# Mutations in a minibinder against an Appr-1-p processing domain protein

The binder covered a surface of an actinomycete Appr-1-p processing domain protein where exposed aromatic and aliphatic side chains lay among acidic loops and helices. It reached this surface mainly through its N-terminal loop and its first and third helices.

Target sequence: MEIVLSTEDITTVPADAIVNAAHHALRGGGGVDGAIHRAGGPAILAELVQRYPDGLPTGEAGWTTAGDLPASYVIHVVGPNHTAGQRDPALLESCYRNALRIADELEAAHLTLPAVSAGIYGWPAQSAADIAVRTLRRTPTAVRTATFCLVEPRLFKAFTTATAAGE

Starting binder, 65 residues: QILFTPEELRKLRRYFRKKYANASKEEIYARARDLKRNGGSVEDRQELGLLMMIMLDRGWEIPKF

The two are predicted to dock like this:
Amino acid sequence: MEIVLSTEDITTVPADAIVNAAHHALRGGGGVDGAIHRAGGPAILAELVQRYPDGLPTGEAGWTTAGDLPASYVIHVVGPNHTAGQRDPALLESCYRNALRIADELEAAHLTLPAVSAGIYGWPAQSAADIAVRTLRRTPTAVRTATFCLVEPRLFKAFTTATAAGE
Amino acid sequence: QILFTPEELRKLRRYFRKKYANASKEEIYARARDLKRNGGSVEDRQELGLLMMIMLDRGWEIPKF
Repeated sequence: MEIVLSTEDITTVPADAIVNAAHHALRGGGGVDGAIHRAGGPAILAELVQRYPDGLPTGEAGWTTAGDLPASYVIHVVGPNHTAGQRDPALLESCYRNALRIADELEAAHLTLPAVSAGIYGWPAQSAADIAVRTLRRTPTAVRTATFCLVEPRLFKAFTTATAAGE
Repeated sequence: QILFTPEELRKLRRYFRKKYANASKEEIYARARDLKRNGGSVEDRQELGLLMMIMLDRGWEIPKF
């Protein structure tokens, strides 16, 4: 799998699937979650209500079609809220493993991803980057390309360091 | 409101991959533009998504519609 770093807005980069850092209720929210719902339109929320009426627990993932986004699917991961005390790295690893499992089920070879939990959920940038890159490199998958869309310079720097450290 | 299964979506994507296997650049761009303007179904959006990935895989520019 190739890991690519981009400074572009995730809602504008074509992919087979866009990974969304979702709230556990799966009803939209702030940050990248809000941007994805705004750009994708109401079909995404309508599908989430039907597929996941009770939301999903932290570390779990679901999927929808992508509405008006430049993708076929959205993969919704429920990241741990570090600020609220959910600080077990295994929860963040589970988000990426479950996203890859769903991508394989959907035959999605090109993913775009945010830095899960490193926005409003407060996960420290370097730790979030190290967990993401290590998990993607260690998890068997048919995904060929994972593009991290990192608008914030602090996150781009953290992921640059994380990708350099392993290869 | 209609929920597709992963299997149904995979079959739909495979159908479109066959449909466009030998299509010209002009045909693919024209269809993508039409789907953006006039398509609204889940099937239409899946077809458009696939056409964009075909453009990417062939090294073509993906236009802003």

All structures and effects on binding came from prediction and should be read as plausible estimates, not measurements. Each round was compared with the parent sequence, meaning the best design up to that point.

## Round 1: M53I

Binder M53, in the third helix, lay against target P14, A15, D16 and H110. Replacing it with isoleucine was predicted to weaken binding. I53 no longer reached P14, and binder Q1 lost its side-chain contacts with target Q50. The shorter, branched residue probably spanned this patch less well than flexible methionine.

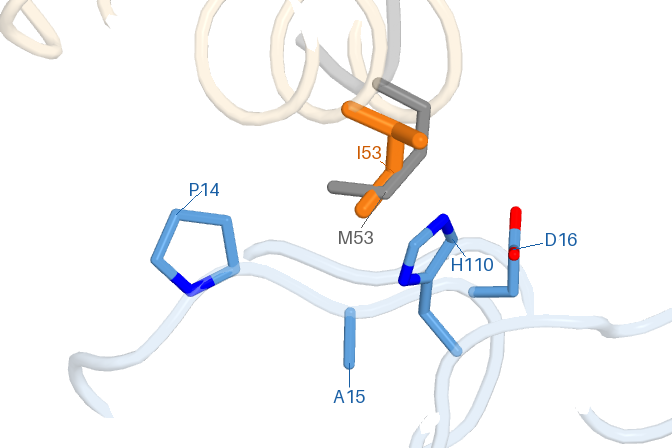
M53I beside target P14, A15, D16 and H110, with the old side chain gray, the new one orange and target residues blue. The close-ups each come from a single predicted structure, whose polar contacts are dashed; the text follows the consensus of the predictions, so the two can differ.

## Round 2: R14E

In the first helix, binder R14 formed a salt bridge with target E107. R14E was predicted to impair binding severely. Glutamate made no lasting contact with the target, and the charge reversal likely turned attraction into repulsion.

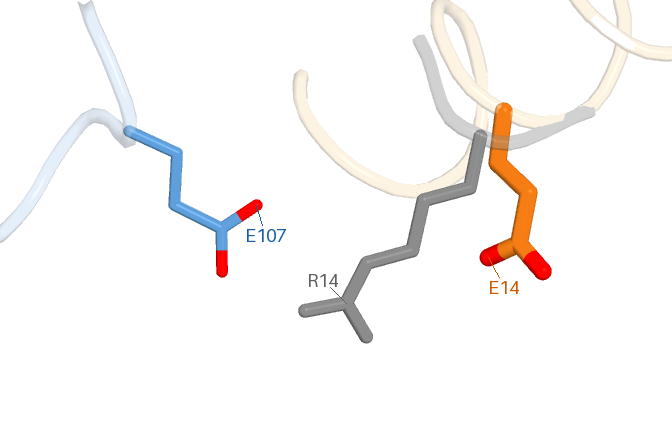
R14E near target E107.

## Round 3: L3M and F4M

Both mutations fell in the binder's N-terminal loop, where L3 rested against target E47, Q50 and R51, and the backbone of F4 hydrogen-bonded to R51. Predicted binding weakened sharply. The variant could not be placed reliably on the target, so neither its contacts nor each mutation's share could be judged.

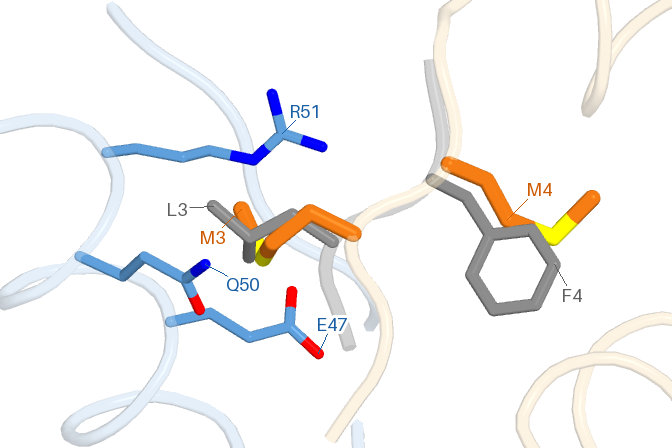
L3M and F4M with target E47, Q50 and R51.

## Round 4: P6M and R13E

In the binder's first helix, P6 touched target W63, E105 and L106, while R13 paired with target D16, hydrogen-bonded to S72 and lay against Y73. The double mutation was predicted to impair binding greatly. No dependable binding mode emerged. Repulsion between the new glutamate and D16 was plausible, although this round did not isolate it.

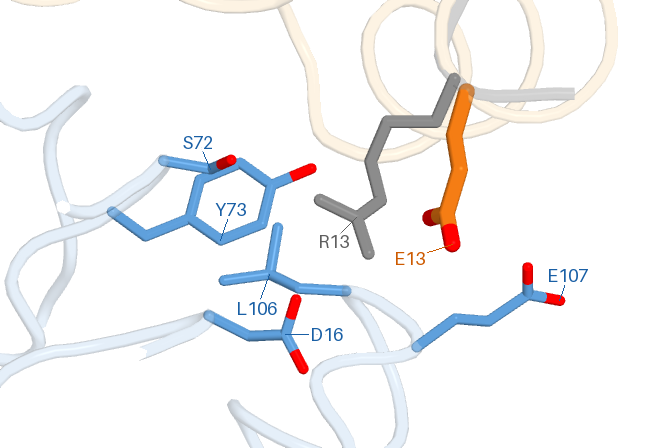
R13E overlaid on the parent's pose, with target D16, S72, Y73, L106 and E107.

## Round 5: Q46E

Binder Q46, in the third helix, hydrogen-bonded to the backbone of target S72. Glutamate here was predicted to weaken binding drastically, leaving the binder's position uncertain. Since the two side chains are nearly the same shape, the likely problem was a negative charge brought against an already acidic face.

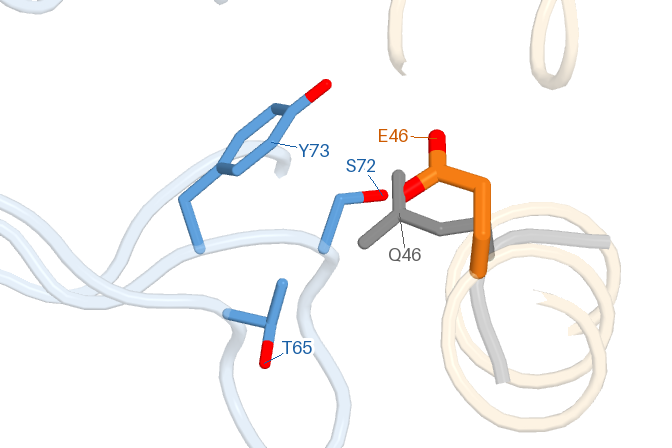
Q46E beside target T65, S72 and Y73.

## Round 6: L3F

Phenylalanine replaced binder L3, which contacted the target helix bearing E47, Q50 and R51. The mutation was predicted to impair binding strongly. Of those residues, F3 touched only Q50, and binder Q1 lost its side-chain contacts there. The rigid ring apparently fitted the helix surface less well than leucine.

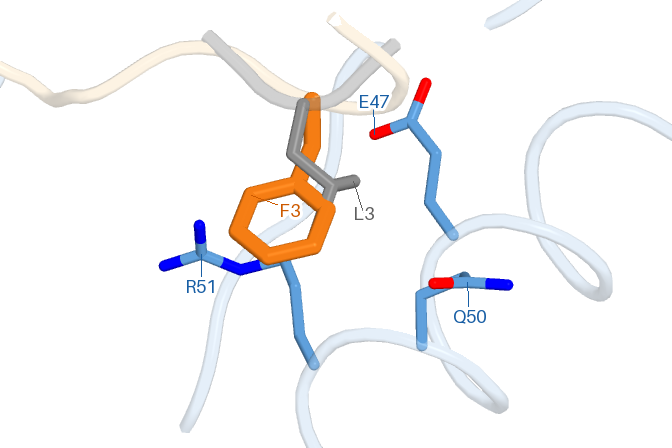
L3F with target E47, Q50 and R51.

## Round 7: R13Y

This mutation exchanged the binder arginine that engaged target D16, S72 and Y73 for an aromatic residue. Binding was predicted to be much weaker, and no trustworthy complex was obtained. Tyrosine can hydrogen-bond but cannot form a salt bridge with D16. Together with round 4, this suggested a need for arginine's charge and reach.

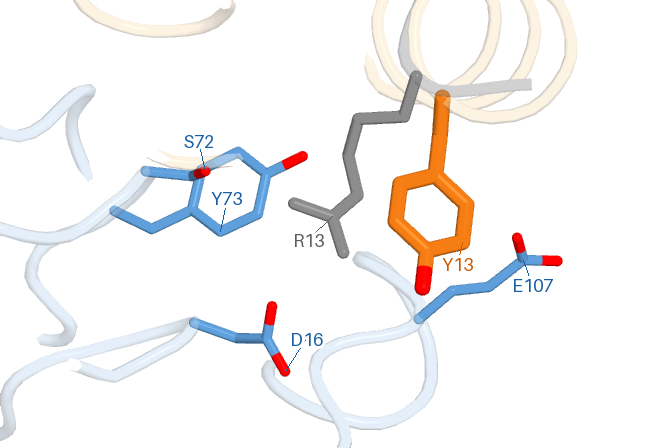
R13Y overlaid on the parent's pose, with target D16, S72, Y73 and E107.

## Round 8: F4Q and D57T

Binder F4 bonded to target R51 through its backbone, and binder D57, in the third helix, hydrogen-bonded to target H110. Together the mutations were predicted to impair binding. Q4 kept the backbone bond, but T57 only grazed H110. The binder also lost the Q1 side-chain bond to target Q50 and the M53 contact with target D16. Either mutation could have been responsible.

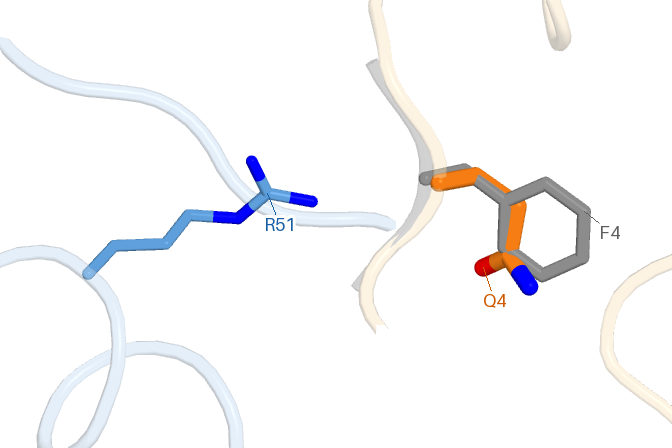
F4Q beside target R51.

## Round 9: L3A and Q46E

Alanine replaced binder L3, the partner of target E47, Q50 and R51, while glutamate replaced binder Q46, the partner of the target's S72 backbone. The pair was predicted to weaken binding greatly, and the docking was unreliable. Q46E had done this alone, so little could be learned about L3A.

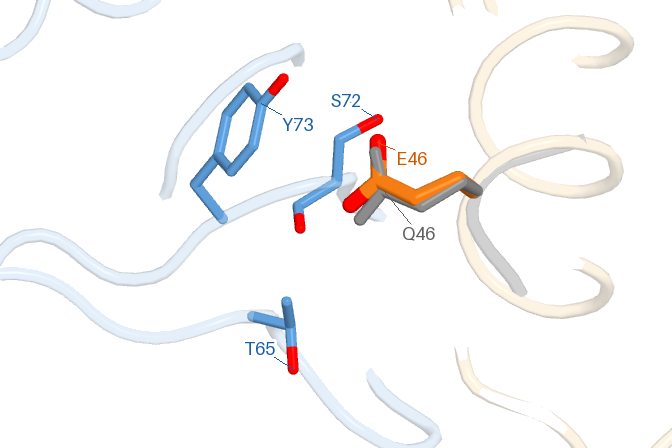
Q46E overlaid on the parent's pose, with target T65, S72 and Y73.

## Round 10: L3V and R10K

Binder L3 lay along target E47, Q50 and R51. Binder R10, in the first helix, hydrogen-bonded to the backbone of target E105 and touched L106 and E107. Although conservative, the mutations were predicted to impair binding. K10 preserved the arginine's contacts, whereas V3 no longer reached E47. The shorter residue at position 3 was therefore the likelier cause, though it was not tested alone.

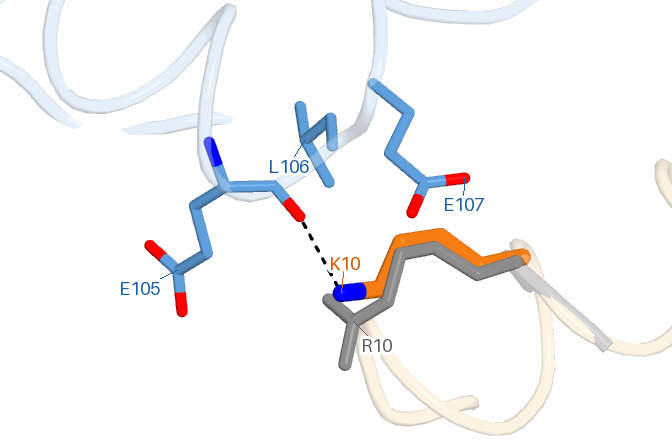
R10K with target E105, L106 and E107.

## Round 11: P6A and R10A

Alanine replaced binder P6, which touched target W63, E105 and L106, and binder R10, which engaged target E105, L106 and E107. Predicted binding was essentially unchanged, and the parent sequence was kept. A6 retained W63 and L106, A10 retained only E107, and binder Q46 gained a hydrogen bond and packing with target Y73. The arginine's bond to E105 thus seemed dispensable, or its loss was offset.

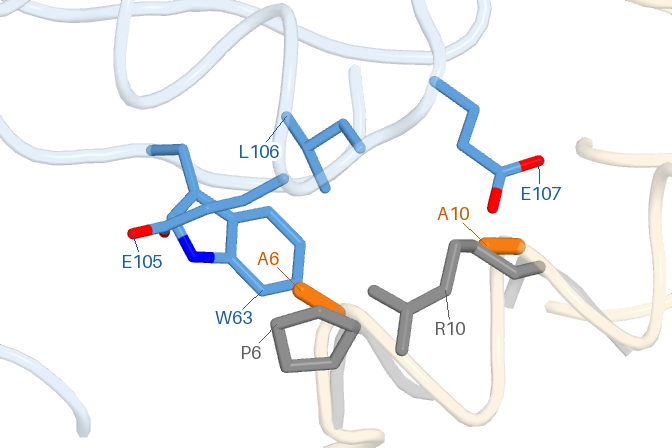
R10A and P6A with target W63, E105, L106 and E107.

## Round 12: P6M

Here methionine replaced binder P6, beside target W63, E105 and L106, without an accompanying mutation. It was predicted to improve binding, and the variant became the parent sequence. M6 touched the same residues, while binder Q1 lost its side-chain contacts with target Q50. The longer nonpolar chain may have fitted more closely against W63 and L106. This result also pointed to R13E as the source of the loss in round 4.

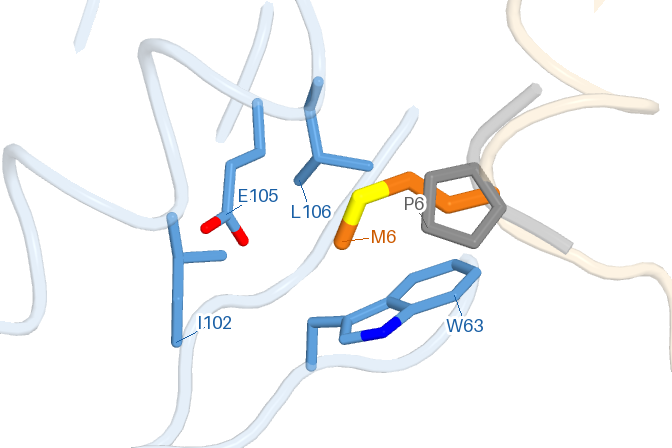
P6M with target W63, I102, E105 and L106.

## Round 13: L9S and M53F

Binder L9, in the first helix, sat against target W63 and Y73, and binder M53 covered target P14, A15, D16 and H110. The combination was predicted to impair binding heavily. S9 lost Y73, and F53 lost P14. Binder Q46 and D57 also gave up their hydrogen bonds to the target, although new contacts included a salt bridge from binder K36 to target D68. Poorer nonpolar packing at either site could have shifted the interface.

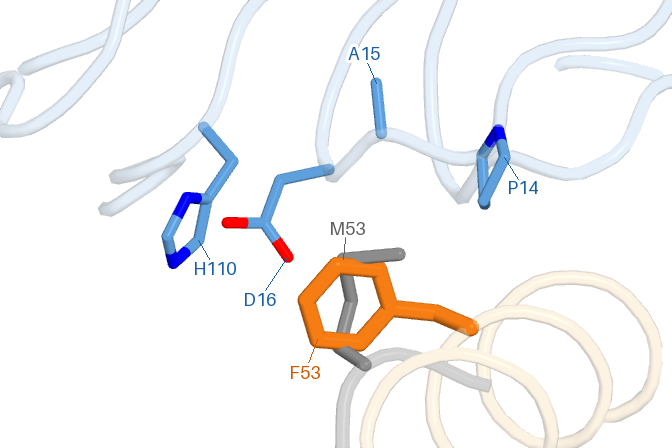
M53F with target P14, A15, D16 and H110.

## Round 14: I28V

Binder I28, in the second helix, had no persistent contact with the target. Shortening it to valine was predicted to leave binding about the same, and the mutation was not retained. V28 likewise stayed clear of the interface, which probably explained the lack of effect.

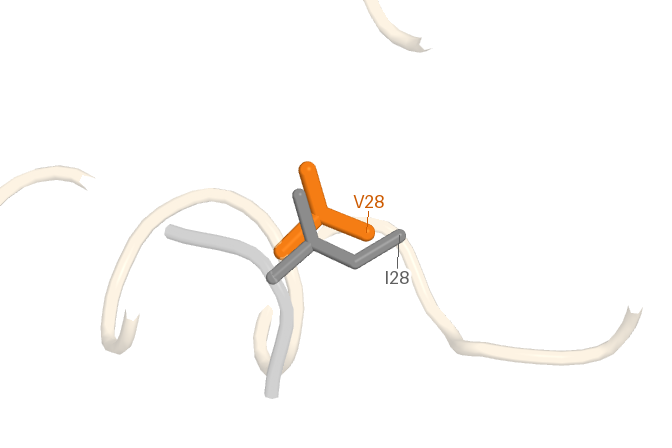
I28V, with no target residue close enough to be drawn.

## Round 15: R10Y and K64R

Binder R10 engaged target E105, L106 and E107, whereas K64, in the binder's C-terminal loop, had no regular partner. These mutations were predicted to weaken binding. Y10 kept only E107, while R64 gained a salt bridge to target E8 and a hydrogen bond to the backbone of target T12. The contacts did not explain the result, since A10 had shed the same interactions without net cost.

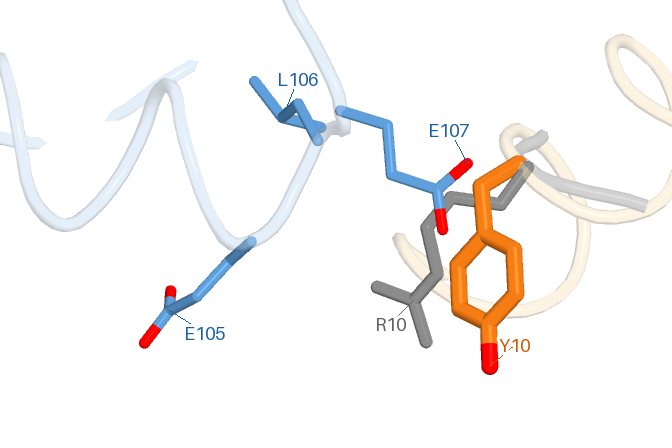
R10Y with target E105, L106 and E107.

## Round 16: Q46L and D57Y

Both mutations removed polar residues from the binder's third helix: Q46, bonded to the backbone of target S72, and D57, bonded to target H110. No appreciable change in binding was predicted, so the parent sequence stood. L46 settled against target S72 and Y73, and Y57 brushed D16, A109 and H110. Binder R13 gained a bond to the backbone of target E107. New contacts may have compensated for the lost bonds, supporting the inference that Q46E had suffered from its charge.

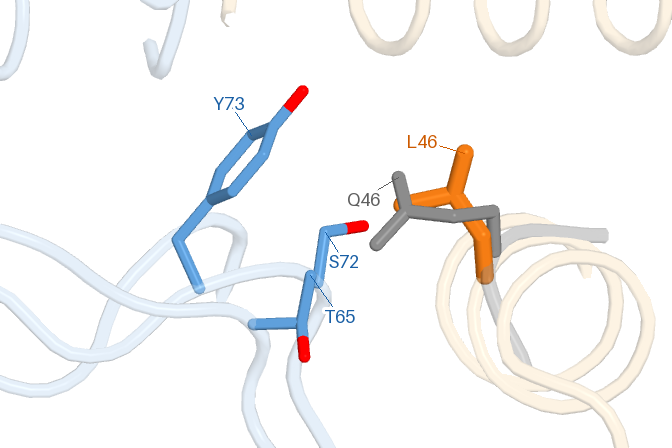
Q46L with target T65, S72 and Y73.

## Round 17: G49A and M52L

In the binder's third helix, G49 made only marginal contact with target S72, and M52 lay against target P70. The pair was predicted to strengthen binding and was carried into the parent sequence. A49 contacted target A71 and S72, L52 kept P70, and binder Q46 now nestled against S72, although binder L56 lost target H110. Alanine's methyl group may have filled a gap and steadied the helix, but its contribution could not be separated from leucine's.

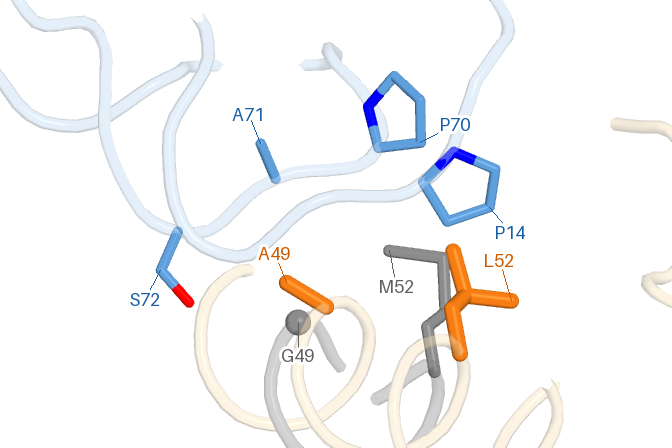
M52L and G49A with target P14, P70, A71 and S72.

## Round 18: M6W and R13S

Binder M6 touched target W63, E105 and L106, and binder R13 engaged target D16, S72 and Y73. Their replacement was predicted to impair binding severely, with no reliable placement of the binder. Losing the arginine could have sufficed, as earlier rounds suggested, although tryptophan may also have crowded its site.

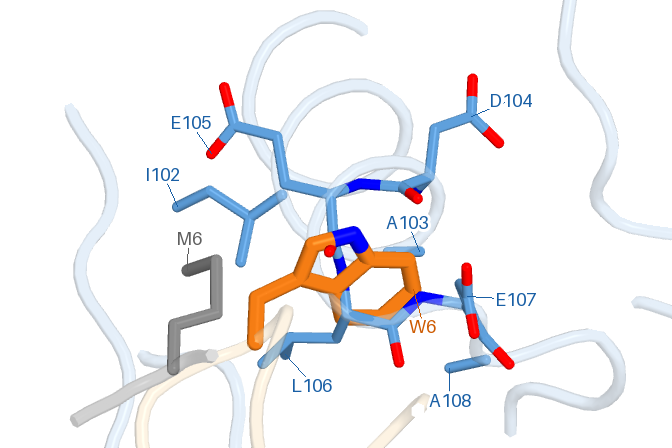
M6W overlaid on the parent's pose, with target residues I102 through A108.

## The resulting design

The best design came from round 17 and carried P6M, G49A and M52L. It had a confidently modelled interface and was predicted to bind far more strongly than the starting binder.

Final sequence: QILFTMEELRKLRRYFRKKYANASKEEIYARARDLKRNGGSVEDRQELALLLMIMLDRGWEIPKF

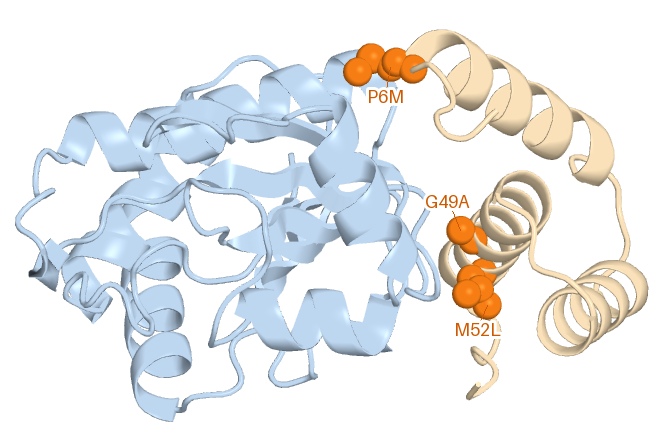
The final complex, with the target pale blue, the binder pale orange and side chains that differ from the start as orange spheres.

## What the predictions favored against this target

The predictions favored arginine at binder positions 13 and 14, paired with target D16 and E107. Binder R45 also formed a salt bridge with target D68 but was never varied.

Nonpolar contacts called for a close fit. The favored binder residues were leucine at position 3 against target E47, Q50 and R51, methionine at 6 against W63 and L106, and methionine at 53 across P14, A15, D16 and H110. Alanine at 49 and leucine at 52 were favored as a pair along the target's P70–S72 loop. Binder L9 appeared to suit target W63 and Y73, although it was never mutated alone.

Binder positions 10, 46 and 57 tolerated alanine, leucine and tyrosine, respectively, in the combinations tried. The clearest things to avoid were glutamate at 14 or 46, loss of arginine at 13, phenylalanine at 3 and isoleucine at 53.